# Binding an arginine-bearing loop on a COQ10 START domain protein

The most distinctive residue at this site is an arginine on a target loop, which the starting binder touches from two strands and a helix. The target is the coenzyme Q-binding protein COQ10 START domain-containing protein from Synechococcales, and the design is a 91-residue minibinder. All structures and binding effects here are computed, not measured.

Target sequence: MFSIPEQSNGLEPIEQQIERLPNATRRLAAQLRLPLEIEEVWAVLTDYDRLTSFIPNLISSRVVSREGLEVVLEQEGAQRFAGLRFTAKVTLELRERRPDGMLDFRMVSGDFRRFEGAWFVCPDPLGGVRLRYEVLIQACRGMPIGLIEQRLKEDLSMNLRAVAAEALKRTNMAAAQAEAAIY

Starting binder: MLKLVYDKNVEKFFKLKGIDPEEEAKIAEEKMEESGNDIANFYDKKDNLFVFFKRKGKLYAVLAVNIADYDEDEIEEKSEKEIKKLLGIKN

Folding the sequences together gives this model.
């Protein structure tokens, strides 16, 4: 069966991994390369209150507090699988480690036992930037995480592409505005 | 007041532990209403774990176990297996 191809002009395929660990735990990672500058991608990742405008399945994202480079963020996501609705709320502590190209996070309260990881935005040796996301998720007992595992992989890919698309969109809009201002 | 459904294994557990299925179902519906989720999982004070899910106007008690009787990976596998069966999903 031929599926509808993904519209990915000039972007490389997403590389992704999932690892099953004991006690309802999954480690997921994905990355892709973008023809952008680090700051163009970083600005999108750290635009926390606007994430819902481009991240699929994110119901809410709100900065609760900020102290320097440490951010407390409340988020709620939803997903459907086989007619079942899954929602999860998390309160995350994030650290903005821009010199290292790293935005790490961990859940301090929420609908999982553990939810932690990082975004990475680093130069790629072949040009542009490499955008990577890593997360460790430990579900509450009885939650059928194995049942939704494939959906988790698909969401990871969708989220990376959404960040990439938004960064490209903002860069193109900035270029168009600069050109218009000349005339 | 969704129709409560469960198989013989869950029924046997309820009877063995003296658990009123309707009381646990009320708790499940309250949690589902609060969360907006079609799945609810929770414990009682005796470490009995219950997993309910709502589908097509019915409320299923898909798992009822004491957590001391199984390791966590066994509980995950049992819950997943029962939900897949009710959804008609093959492995």
């Amino acid at each position: 069966m031929f599926s509808i191809p993904e519209q990915s002009n000039g972007l490389e395929p997403i590389e992704q991994q999932i690892e099953r660990l004991p006690n309802a735990t999954r480690r997921l990672a994905a990355q892709l390369r973008l023809p952008l500058e680090i700051e163009e991608v970083w600005a999108v990742l750290t635009d926390y209150d606007r994430l819902t405008s481009f991240i699929p399945n994110l119901i809410s994202s709100r900065v609760v507090s900020r102290e320097g480079l440490e951010v407390v963020l409340e988020q709620e996501g939803a997903q459907r699988f086989a007619g079942l609705r899954f929602t999860a709320k998390v309160t995350l502590e994030l650290r903005e480690r821009r010199p290292d190209g790293m935005l790490d996070f961990r859940m301090v309260s929420g609908d999982f036992r553990r939810f932690e990881g990082a975004w990475f935005v680093c130069p790629d040796p072949l040009g542009g930037v490499r955008l990577r996301y890593e997360v460790l998720i430990q579900a509450c007992r009885g939650m059928p995480i194995g049942l939704i595992e494939q959906r988790l992989k698909e969401d990871l890919s969708m989220n990376l592409r959404a960040v990439a698309a938004e960064a490209l969109k903002r860069t193109n809009m900035a270029a168009a505005q600069a050109e218009a201002a000349i005339y | 007041m969704l129709k409560l459904v469960y198989d013989k294994n869950v029924e046997k557990f309820f009877k063995l532990k003296g658990i009123d299925p309707e009381e646990e179902a009320k708790i499940a519906e309250e949690k589902m209403e609060e969360s907006g989720n079609d799945i609810a999982n929770f414990y009682d004070k005796k470490d009995n774990l219950f997993v309910f899910f709502k589908r097509k106007g019915k409320l299923y008690a898909v798992l009822a176990v004491n957590i001391a009787d199984y390791d966590e990976d066994e509980i995950e596998e049992k819950s997943e297996k029962e939900i897949k069966k009710l959804l008609g999903i093959k492995n």

That arginine is target R141. Every mutation is in the binder, and each round builds on the running best.

## Round 1: K84F

Binder K84, in helix 3, rests against target L147. Under K84F, predicted binding is essentially unaffected. The ring also meets L147, but binder E80 and I83 lose contact with that leucine, so gains and losses may cancel. K84 stays.

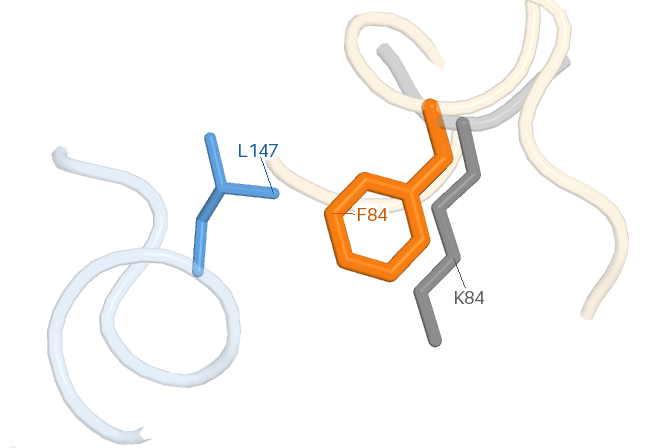
K84F beside target L147, with the old side chain gray, the new one orange and target residues blue. These views use one predicted model apiece and draw its polar contacts as dashes; some don't hold up in repeat predictions, and the text doesn't count them.

## Round 2: E80N

Binder E80, in helix 3, lies against target G146 and L147. If E80N is made, binding is likely to be comparable. Asparagine keeps both contacts and adds target P144, suggesting that the negative charge matters little. E80 is retained.

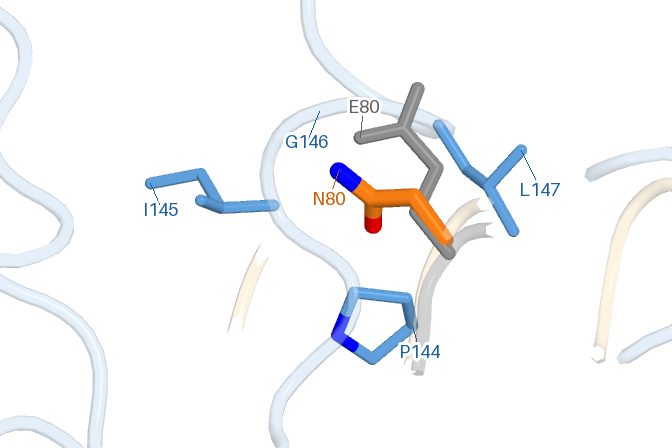
E80N with target P144, I145, G146 and L147.

## Round 3: S35T

Binder S35, in helix 2, hydrogen-bonds to target T87 through its backbone. S35T is predicted to leave the binder about as potent as the running best. The bond persists, as expected when the side chain does not supply it. The starting design remains the running best.

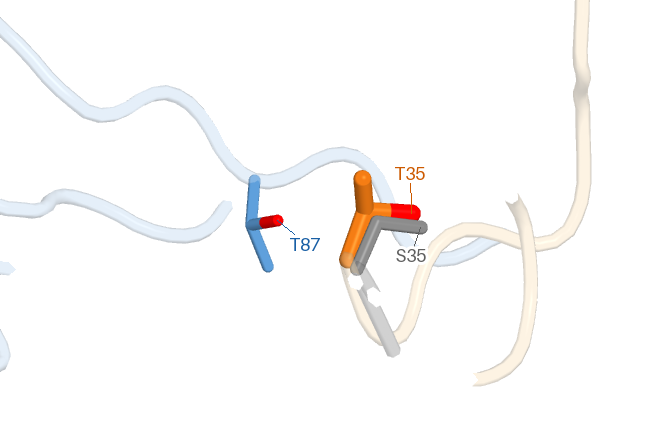
S35T next to target T87.

## Round 4: S79T

Binder S79, in helix 3, touches target G142 and hydrogen-bonds to its backbone. Scored against the running best, the S79T variant is predicted to bind better.

Threonine loses that bond and only grazes G142. Meanwhile binder N41 settles against G142, and binder E76 leaves target A24. These contacts do not readily explain the gain. S79T is carried forward.

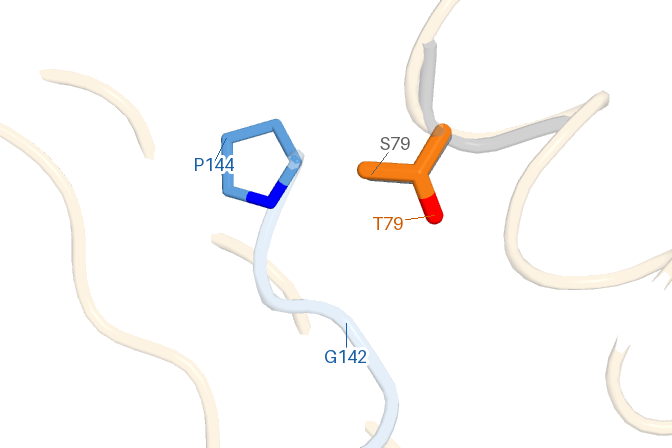
S79T with target G142 and P144.

## Round 5: I75V

Binder I75, in helix 3, only brushes target R141 and G142. Under I75V, computed binding is worse. Valine, a carbon smaller, keeps a faint contact with G142 but no longer reaches R141. Isoleucine may help fill the space beside the arginine, and it stays.

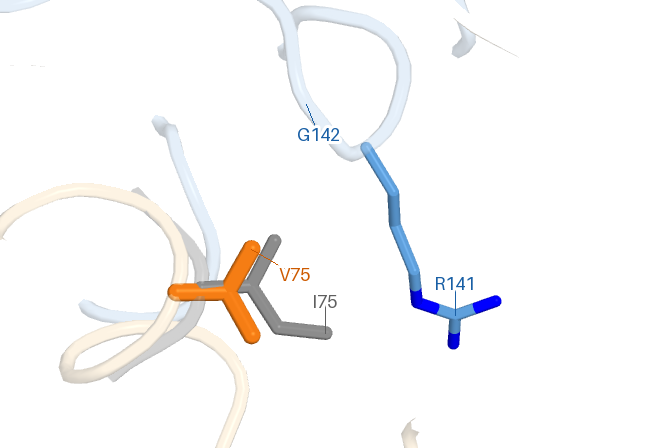
I75V near target R141 and G142.

## Round 6: E80D

Binder E80 still contacts target G146 and L147. If E80D is made, binding is expected to be comparable. The shorter acid trades L147 for target P144 and a hydrogen bond to the G146 backbone, apparently an even exchange. The mutation is not kept.

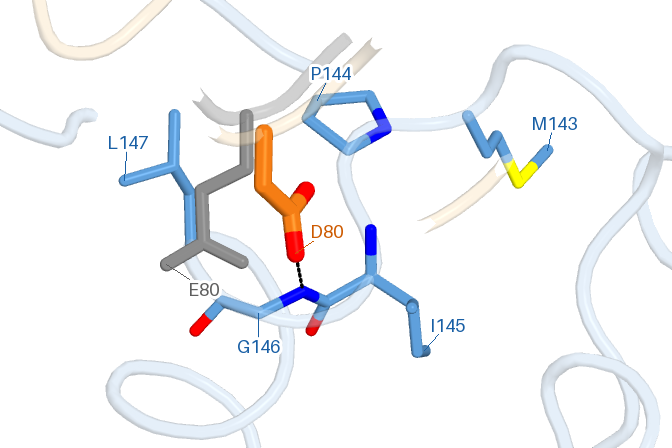
E80D along the target stretch from M143 to L147.

## Round 7: L49Y+E80Y

Binder L49, in strand 2, leans on target R141, while binder E80 meets target G146 and L147. L49Y+E80Y is predicted to render the binder far less potent than the running best.

The complex cannot be modelled reliably, so there are no new contacts to interpret. Either bulky ring could crowd the interface, but neither is tested alone. Both are dropped.

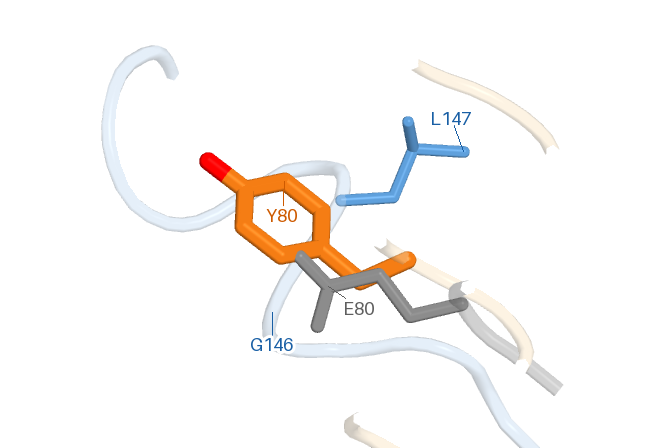
The E80Y mutation with target G146 and L147.

## Round 8: E72P+L87Y

In helix 3, binder E72 forms salt bridges with target R113 and R141 and touches target N23. Further along, binder L87 contacts target F81 and L84. The E72P+L87Y variant is compared with the running best, and its predicted binding is judged far worse.

Proline still touches R141, but both salt bridges vanish, as does the hydrogen bond from binder Y43 to that arginine. Binder Y87 meets target A82 and L84. Lost charge pairing is a plausible cause, and proline can disturb a helix, although the tyrosine may contribute. Neither is kept.

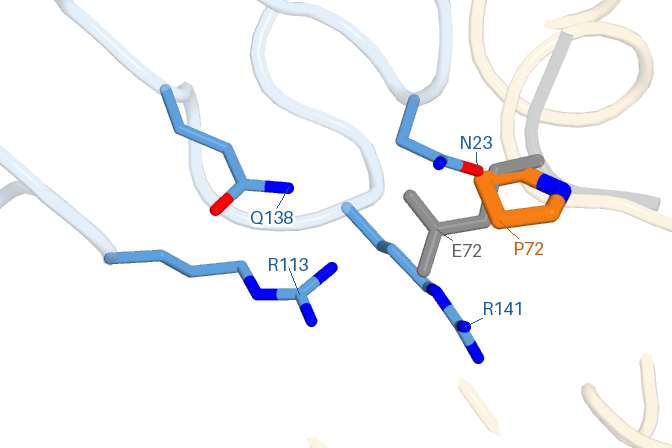
E72P among target N23, R113, Q138 and R141.

## Round 9: N37D+L87Y

Binder N37, in a loop, touches target F86 and T87 and hydrogen-bonds to the latter's side chain and backbone. Binder L87 again starts against target F81 and L84. Under N37D+L87Y, modelled binding is worse.

Aspartate keeps the asparagine's contacts and adds a salt bridge to target R85, but binder S35 loses its bond to T87. Tyrosine again exchanges F81 for target A82. L87Y now appears in two losing pairs, which makes it suspect without isolating it. The pair is discarded.

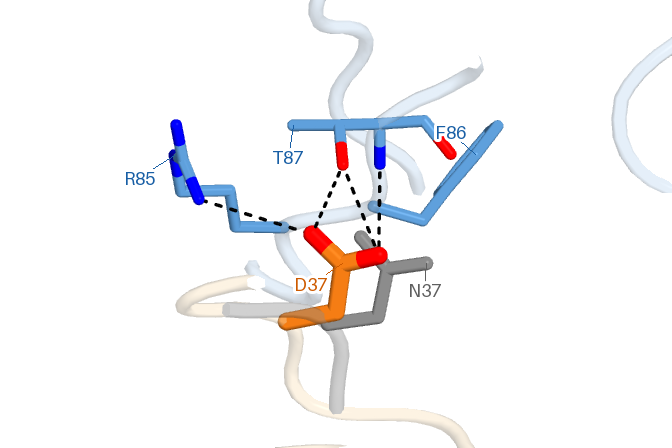
N37D beside target R85, F86 and T87.

## Round 10: E72D

Binder E72 pairs with target R113 and R141 and lies against target N23. If E72D is made, binding is likely to be better.

Aspartate preserves those interactions. In addition, binder D73 reaches target P22 and hydrogen-bonds to the backbone of target A24, while binder I75 now sits firmly against R141. The shorter acid may let this part of helix 3 approach more closely without giving up its charge pairing. E72D joins the running best.

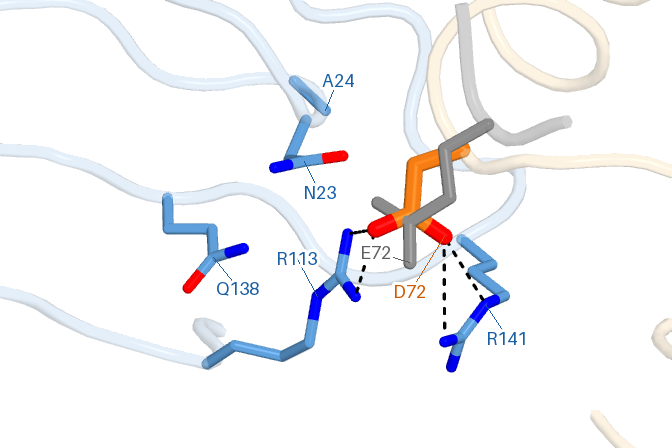
E72D with target N23, A24, R113, Q138 and R141.

## Round 11: F53V

Binder F53, in strand 2, contacts target L84. F53V is predicted to make the binder more potent than the running best.

Valine still reaches L84, and binder D38 gains packing against target L84 and R85. A smaller side chain may give the D38 loop room to settle on the target strand, and valine also suits a β-strand. F53V is carried forward.

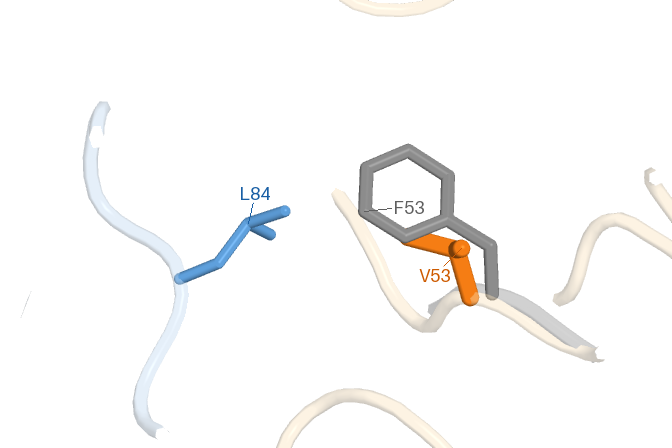
F53V against target L84.

## Round 12: A25E+I39Y

Binder A25, in helix 2, has no consistent target contact, while binder I39, in strand 1, touches target F86 and P144. Set against the running best, the A25E+I39Y variant is computed to bind worse.

Glutamate makes no lasting contact either, and tyrosine keeps both partners while adding target M143. The contacts leave the loss unexplained, and both mutations are dropped.

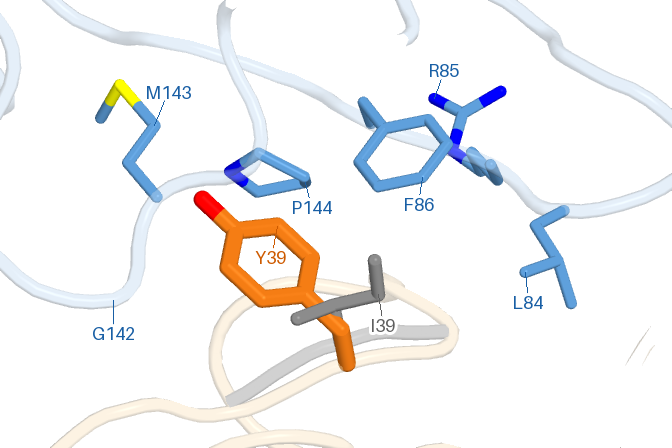
I39Y with target residues including F86, M143 and P144.

## Round 13: V51I

Binder V51, in strand 2, sits against target G142. Under V51I, predicted binding is worse. Isoleucine touches the same glycine and gains no partner. Packing against glycine means packing against backbone, which may leave little room for another carbon. V51 stays.

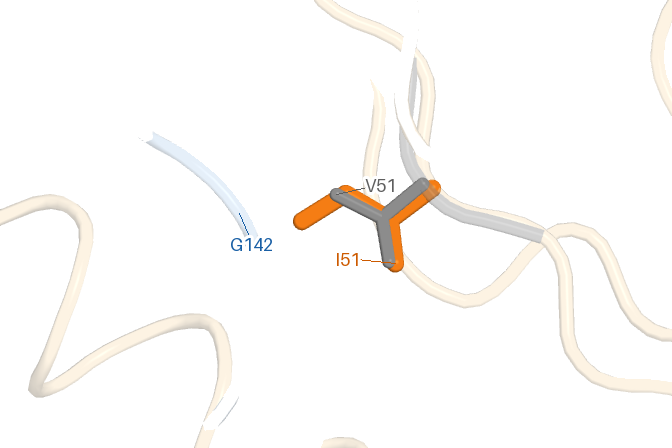
V51I facing target G142.

## Round 14: E76F

Binder E76, in helix 3, makes salt bridges with target R20 and R26 and touches target I145. If E76F is made, binding is expected to be far poorer.

The ring lies against target A24, A139, C140 and R141 instead, and binder D73 loses its hydrogen bond to A24. The new packing apparently cannot replace an acid that pairs with both arginines. Binder E76 is retained.

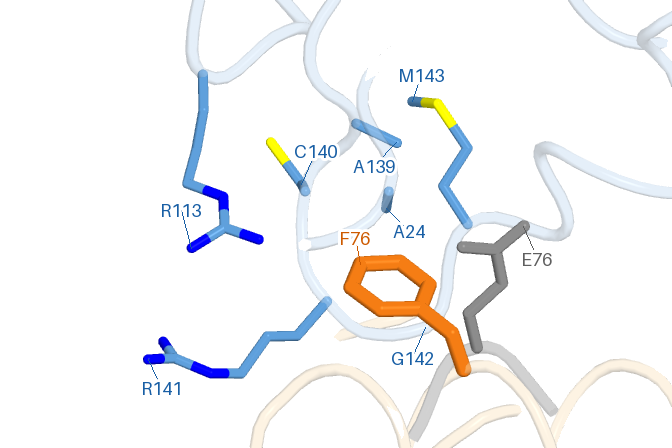
E76F with target residues including A24, A139, C140 and R141.

## Round 15: N41H+V53I

Binder N41, in strand 1, hydrogen-bonds to the backbone of target R141 and touches target G142. Binder V53 contacts target L84. N41H+V53I is predicted to leave the binder about as potent as the running best.

Histidine preserves the asparagine's interactions and adds target C140 and M143, while isoleucine stays on L84. Both mutations may be tolerated, or their effects may offset each other. Neither is adopted.

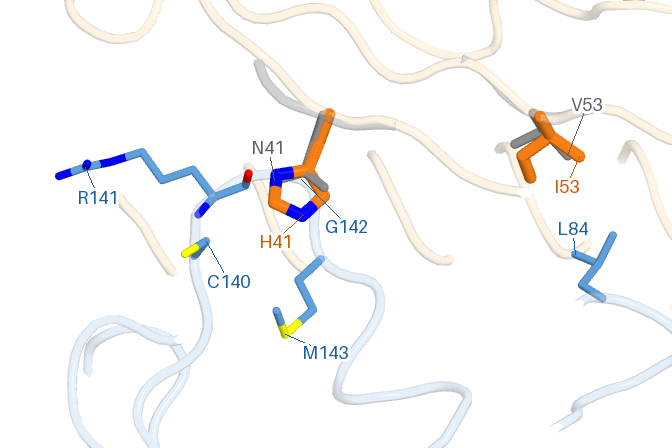
N41H+V53I with target L84 and the loop from C140 to M143.

## Round 16: N37G+Y43E

Binder N37 touches target F86 and hydrogen-bonds to target T87. Binder Y43, in strand 1, lies against target R141 and hydrogen-bonds to it. The N37G+Y43E variant is scored against the running best, and its computed binding is judged better.

Glycine gives up the asparagine's hydrogen bonds and only skims target R85 and T87, while glutamate forms a salt bridge with R141. Another acid on that arginine is an appealing explanation, but glycine could also relax the binder loop, so the credit cannot be divided. Both are kept.

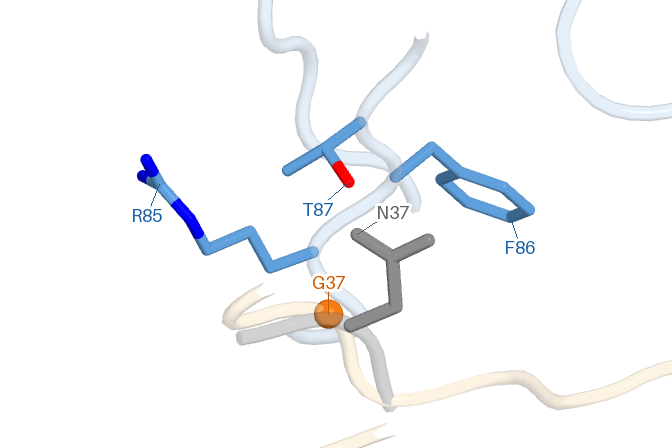
N37G beside target R85, F86 and T87.

## The resulting design

The overall best carries N37G+Y43E+F53V+E72D+S79T. It is predicted to bind far better than the start, and its interface is modelled with confidence.

Final binder: MLKLVYDKNVEKFFKLKGIDPEEEAKIAEEKMEESGGDIANFEDKKDNLFVFVKRKGKLYAVLAVNIADYDDDEIEEKTEKEIKKLLGIKN

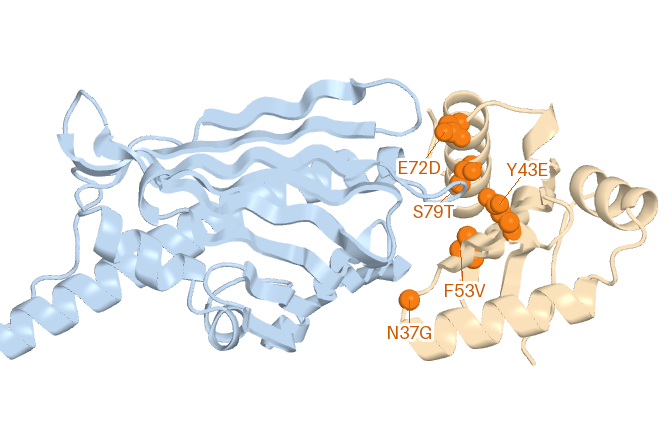
The whole final complex, with the target pale blue, the binder pale orange and side chains that differ from the start as orange spheres.

## What this target wants from a binder

The predictions favor acids facing the target's arginines. Binder D72 pairs with target R113 and R141, where aspartate outperforms glutamate. Binder E76 pairs with target R20 and R26, and binder E43, favored together with G37, adds a bridge to R141. Binder L49, I67 and I75 supply nonpolar packing around that arginine.

Side-chain size matters nearby. In the binder, the predictions prefer valine to isoleucine at 51, valine to phenylalanine at 53, isoleucine to valine at 75, and threonine to serine at 79. Binder S35, G36 and D38 hold target R85 and T87 through backbone hydrogen bonds, while binder I39, I83, L87 and I89 cover the target's nonpolar patches.

There is some freedom at binder positions 35 (threonine), 80 (asparagine or aspartate) and 84 (phenylalanine). The predictions argue most strongly against E76F, E72P+L87Y and L49Y+E80Y, and no variant that introduces phenylalanine or tyrosine improves computed binding.